Designing a minibinder against a rosid protease inhibitor

Target, a protease inhibitor from rosids: MTRNQLGPSQLADPSQLAETLIETKSEGKRSLKVTNCKGKSSWPELIGVKGTVAEATIERENPLVDAIIVLEGTPVTRDFLCDRVRVWVNTDGIVTQIPHIG

Starting binder: QQQQQQQQQIKLILISMKDAFKDFLQQNPQFQPLLQQVEQMEDPSEIFKRFSKLLKNNNKKLYRRMKRYYKRYKRYVKRLQ

Predicted complex (target, then binder):
Amino acid sequence: MTRNQLGPSQLADPSQLAETLIETKSEGKRSLKVTNCKGKSSWPELIGVKGTVAEATIERENPLVDAIIVLEGTPVTRDFLCDRVRVWVNTDGIVTQIPHIG
Amino acid sequence: QQQQQQQQQIKLILISMKDAFKDFLQQNPQFQPLLQQVEQMEDPSEIFKRFSKLLKNNNKKLYRRMKRYYKRYKRYVKRLQ
């Protein structure tokens, strides 16, 4: 079964890519896409928290990610990155959506 | 309306940079005298440029975060022109 909806990433050992690459072997880079992101990946408890506190909490609890404050309504890319957590805030800087890796 | 949203994003960047740097100062008491200086600053570029070397030498993760704020600030300022 293939669960490879993420963009390409890299050739890592198979367990880290537990994406589910199928075995199709044409040429070209194959990417296994999975959610192999390491560490805590979601912070539901941070809704309503000040964004800079959330940013610091996220990066302390998962040192592999960068937390990035984003004002609601800002256009963002539709890619997925294991080392990014967008922290959506309103104009008062308060978190309005559950932060998660992506 | 888009100009107002860009200005709101610039204000959020400034507040976020100040808050993050103040947290760094709390964790590094030897730099605490800089707190009053940071509180008086209103230009994200000046904040980053003045403190970038200190951050790079003492907390590379915060340095990268501040650099991202600075780059975003420059992009928003360019959009206002």

All structures here were predicted, and every outcome was computed from them rather than measured.

Round 1. The starting binder, the first reference, received L to I at position 12, D to Q at 19, R to N at 64 and Y to F at 76. The modelled interface deteriorated. L12 had rested against target I69, L71 and V89, while D19 and R64 had formed salt bridges with target K50 and D66. Neutral amides cannot replace those charge pairs, but with no reliable pose the cause remained uncertain.

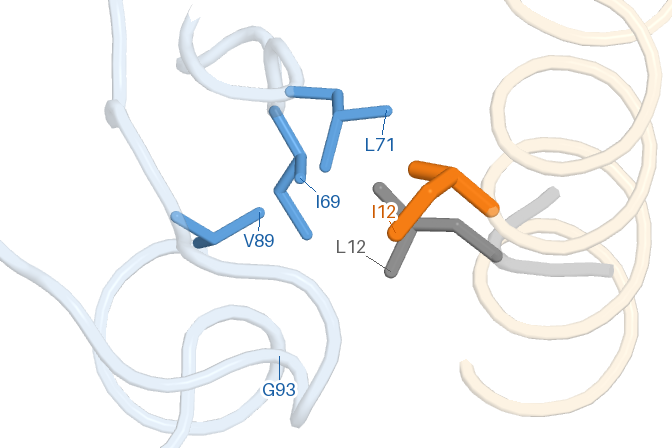
L to I at position 12 beside target I69, L71 and V89, with the old side chain gray, the new one orange and the target blue. Throughout, dashed lines are the polar contacts of just the one model drawn; the discussion ignores those that don't recur across predictions.

Round 2. With Q to E at position 8, S to N at 16 and R to K at 68, the modelled interface deteriorated sharply. Q8 and S16 had only grazed the target, whereas R68 had paired with target E59 and D66 and hydrogen-bonded to the A67 backbone. Lysine keeps the charge with fewer hydrogen-bond donors, though the variant could not be placed well enough to show whether that mattered.

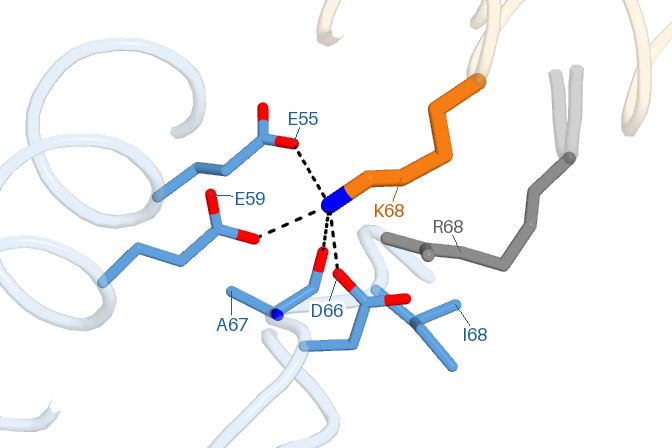
R to K at position 68 near target E59, D66 and A67.

Round 3. Helix 4 took K to R at position 61, R to D at 64, R to M at 68 and R to I at 72. A large deterioration of the modelled interface followed, leaving no dependable pose. Positive charge had been stripped from a helix facing target E59 and D66, and R72's hydrogen bond to the target I69 backbone was beyond an isoleucine side chain. The new D64 may also have repelled target D66.

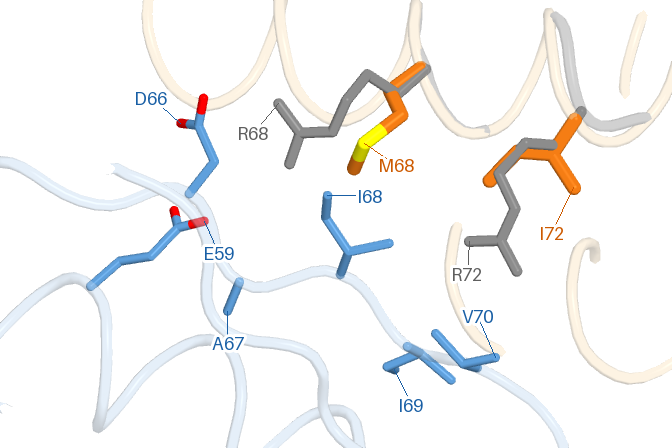
R to M at position 68 and R to I at 72, overlaid on the reference pose near target E59, D66 and I69.

Round 4. The changes were D to N at position 19, L to I at 62 and R to K at 68. The modelled interface deteriorated greatly, and the binder's placement became uncertain. N19 lacked the charge that had paired with target K50. L62 had made no lasting target contact, so any effect there was probably through the fold.

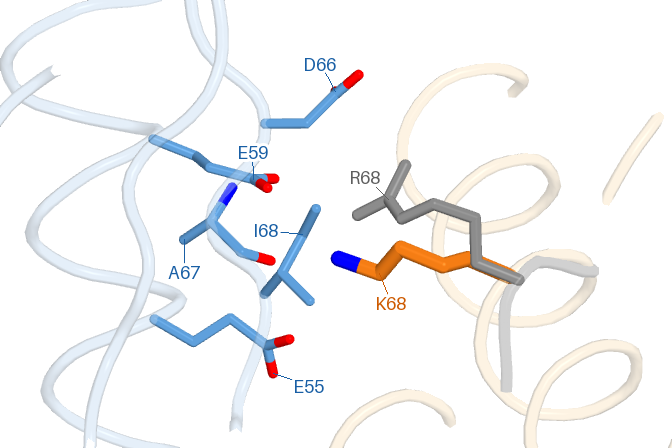
R to K at position 68, overlaid on the reference pose near target E59, D66 and A67.

Round 5. Combining K to A at position 61, R to M at 65, Y to D at 69 and R to T at 72 made the modelled interface deteriorate severely. R65 had formed salt bridges with target E55 and E59, and Y69 had hydrogen-bonded to E55. No trustworthy pose emerged, but removing basic groups and adding an acid plausibly clashed with this acidic surface.

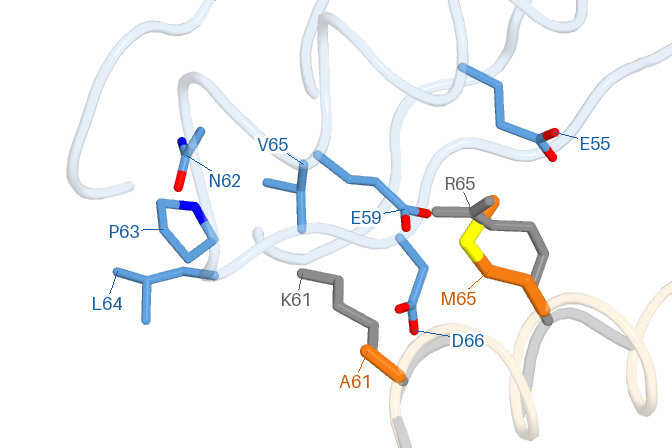
K to A at position 61 and R to M at 65, overlaid on the reference pose near target E55, E59 and P63.

Round 6. After Q to L at position 9, D to H at 19 and K to N at 61, the modelled interface deteriorated markedly. Leucine could not reproduce Q9's hydrogen bond to target T74, and asparagine was perhaps too short to reach the target P63 and V65 backbone as K61 had. Without a credible pose, these remained guesses.

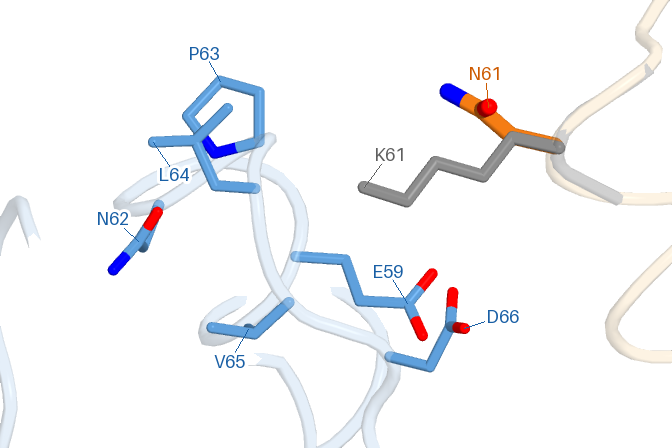
K to N at position 61, overlaid on the reference pose near target E59, P63 and V65.

Round 7. Q to L at position 7 was paired with K to P at 60. The modelled interface improved greatly, and this design became the reference. Neither position held a steady target contact before or after. Along helix 1, D23 took over the salt bridge to target K50 from D19, and A20 replaced D19 against target T52. Proline near the start of helix 4 may have steadied the fold, but the contacts did not explain the gain.

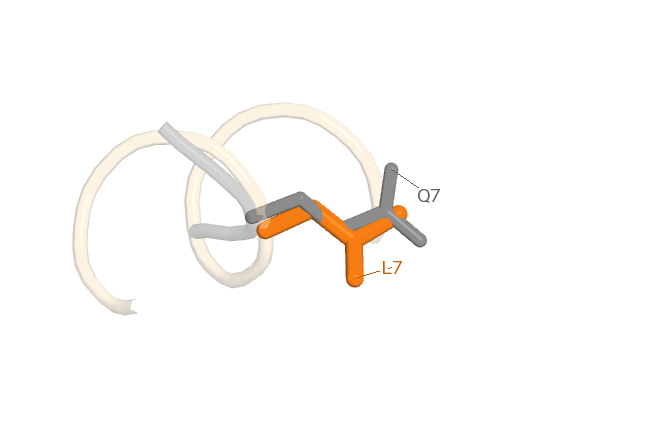
Q to L at position 7, with no target residue close enough to draw.

Round 8. Next came Q to N at position 9, F to Y at 48, K to D at 61 and R to K at 68. The modelled interface deteriorated substantially. N9 and K68 preserved their predecessors' contacts, and K68 also reached target E55. However, D61 lost the hydrogen bond to the target E59 backbone, and A20 left target T52. An acid near E59 may have been unfavorable.

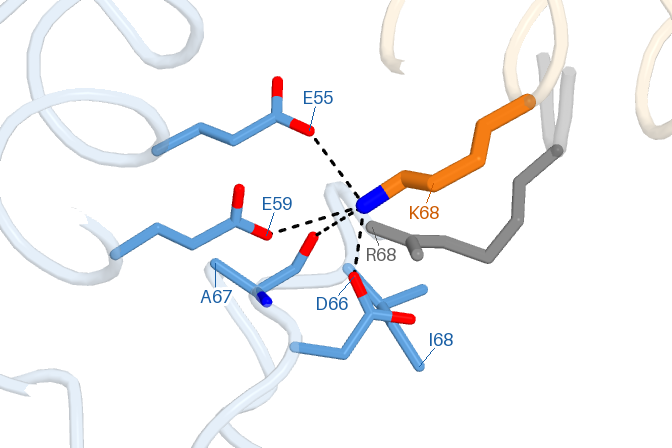
R to K at position 68 near target E55, E59 and D66.

Round 9. V to L at position 38 and R to K at 68 brought a steep deterioration in the modelled interface. V38, in helix 2, had no regular contact with the target, while R68 had engaged its acidic patch. Both changes were chemically mild, and the unreliable pose could not distinguish a disturbed fold from a weakened contact.

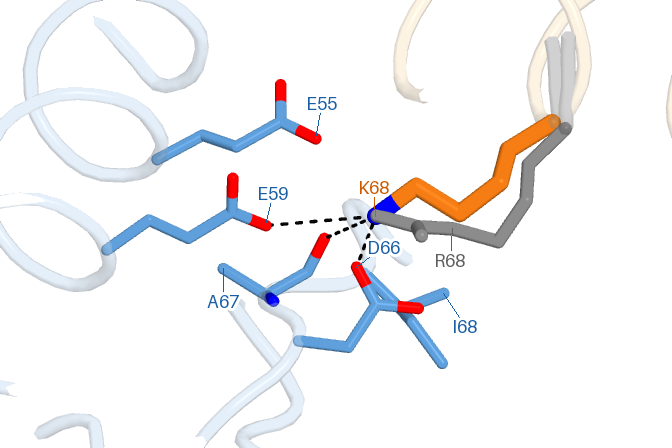
R to K at position 68 near target E59, D66 and A67.

Round 10. Helix 1 received Q to A at position 8, K to R at 11 and I to L at 15. The modelled interface improved, making this the new reference. Where K11 had held no stable contact, R11 formed a salt bridge with target D92 and a hydrogen bond to the T91 backbone. L15 newly brushed target D92 and G93. Arginine's reach may have helped, as may the helical preference of alanine and leucine.

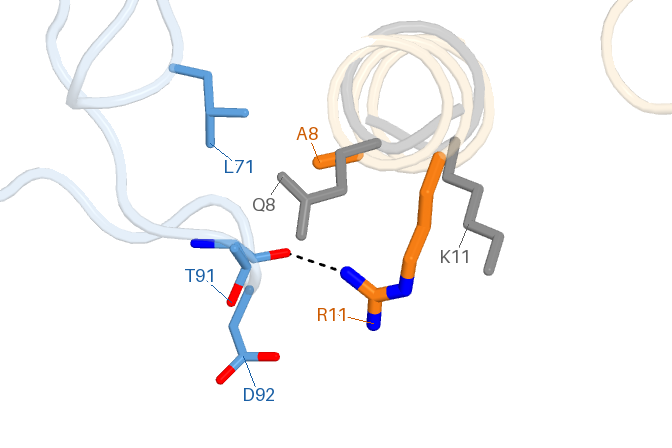
K to R at position 11 and Q to A at 8 near target L71, T91 and D92.

Round 11. This variant carried Q to E at position 37, L to I at 55, K to D at 61 and L to I at 62. Its modelled interface deteriorated heavily, with no convincing pose. Only K61 had consistently touched the target, at the P63 backbone. Charge reversal there could have hurt, as could β-branched isoleucines in the helices.

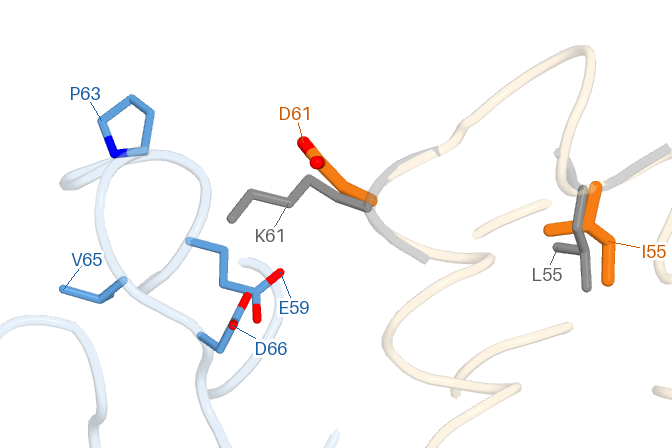
K to D at position 61 and L to I at 55, overlaid on the reference pose near target E59, P63 and D66.

Round 12. The binder took S to L at position 16, D to N at 23, K to Q at 61 and R to Q at 65, and the modelled interface deteriorated. L16 settled against target T52 and I69, which serine had only skimmed. Q65 hydrogen-bonded to target E55, but the salt bridges from positions 23 and 65 vanished, as did R11's hold on target T91 and D92. Those losses may have outweighed the added packing.

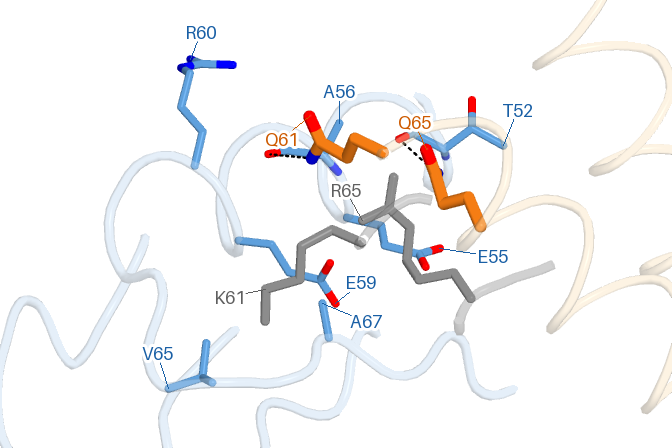
R to Q at position 65 and K to Q at 61 near target T52, E55 and E59.

Round 13. With S to I at position 16 and R to K at 68, the modelled interface deteriorated. I16 nestled against target T52 and I69, and K68 retained the hydrogen bond to the target A67 backbone. Meanwhile L12 lost target I69, A20 lost target T52, and R11's salt bridge broke. The bulkier residue at 16 may have displaced its neighbors.

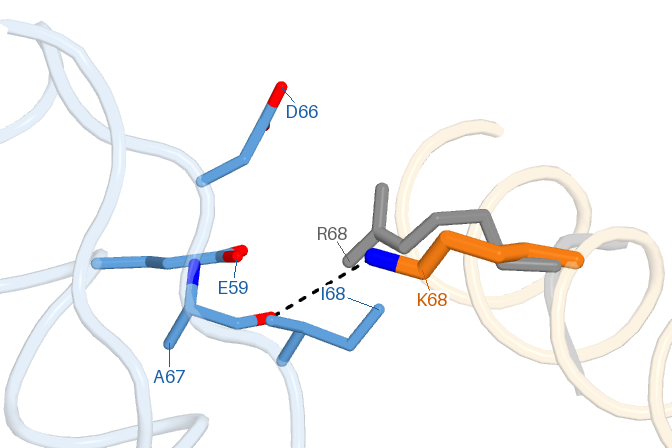
R to K at position 68 near target D66, A67 and I68.

Round 14. R to K at position 11 came with R to L at 50. The modelled interface deteriorated considerably. K11 did not maintain arginine's bonds to target T91 and D92, and R65 lost its salt bridge to target E55. This fitted a role for R11, although the change at 50, away from the interface, could also have contributed.

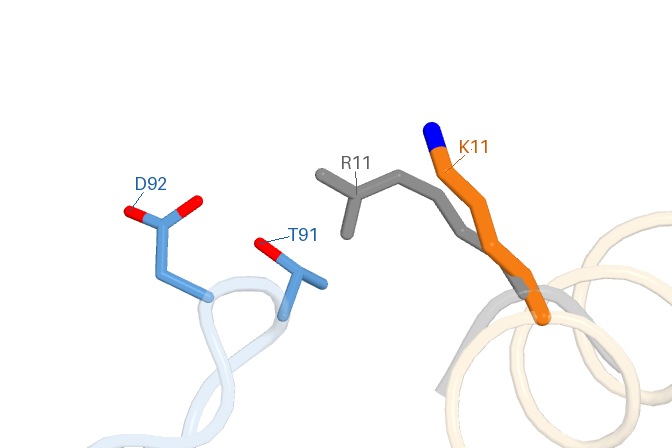
R to K at position 11 beside target T91 and D92.

Round 15. The changes were S to I at position 16, A to L at 20, K to N at 67 and R to K at 68. The modelled interface improved, and the design became the reference. I16 lay against target T52 and I69, L20 and D19 also met T52, and K68 gained a salt bridge to target E55, although R11's bonds were lost. Only L20 and N67 separated this design from round 13. Since N67 made no persistent contact, leucine preserving the packing on T52 was the more direct explanation, though it was never tested alone.

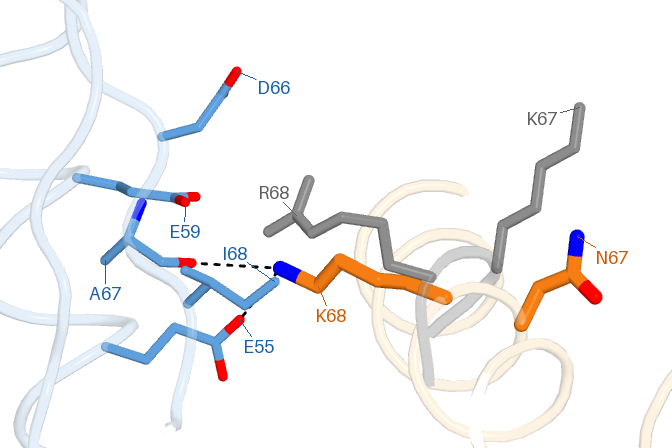
R to K at position 68 and K to N at 67 near target E55, D66 and A67.

Round 16. Under Q to N at position 9 and L to F at 12, the modelled interface deteriorated. N9 kept the contacts with target L71 and T74. F12 added target I69 and G93 to leucine's L71 and V89, but L15 came off target D92 and I16 off target T52. The larger ring may have nudged helix 1 out of place.

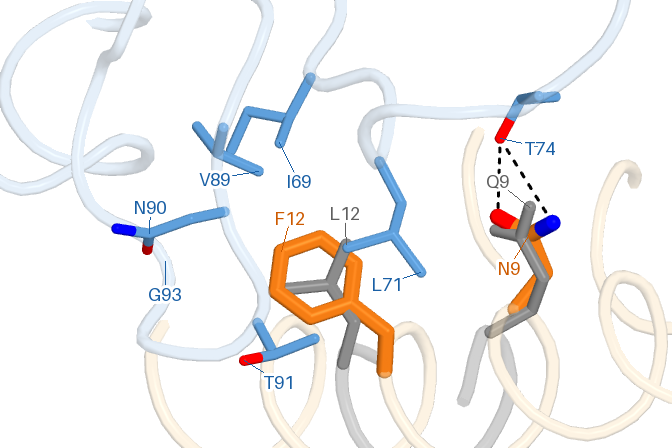
L to F at position 12 and Q to N at 9 near target I69, L71, T74 and V89.

The best design came from round 15 and carried the changes of rounds 7, 10 and 15. Its modelled interface was confidently predicted and greatly improved over the start.

Final binder: QQQQQQLAQIRLILLIMKDLFKDFLQQNPQFQPLLQQVEQMEDPSEIFKRFSKLLKNNNPKLYRRMNKYYKRYKRYVKRLQ

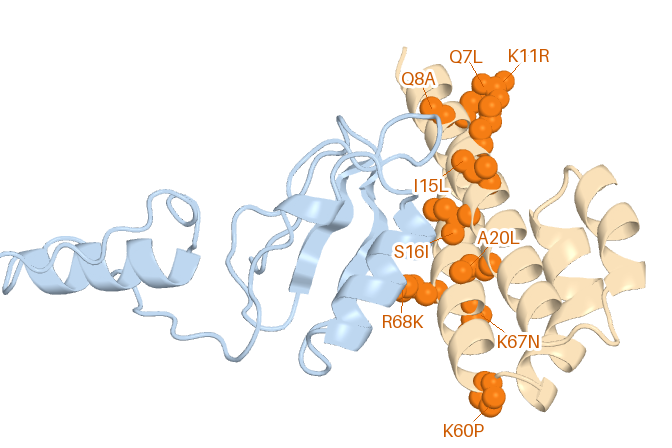
The final complex, with the target pale blue, the binder pale orange and side chains that differ from the start as orange spheres.

The predictions favor aliphatic side chains along binder helix 1: L12 against target L71 and V89, L15 against D92, and I16 with L20 around T52. Binder Q9 supplies an amide for target T74. On helix 4, they favor positive residues at 65 and 68 facing target E55, with Y69 and R72 hydrogen-bonding to the target I69 backbone. L7, P60 and R11 arrived with predicted gains, though none holds a steady contact in the final model.

The predictions argue against stripping positive charge from helix 4, placing acids on its binding face, or putting phenylalanine at 12. Every variant that replaced K61 also fared worse. Because changes always came in groups, these preferences are inferences, and they can depend on context: I16 and K68 paid off only alongside L20 and N67.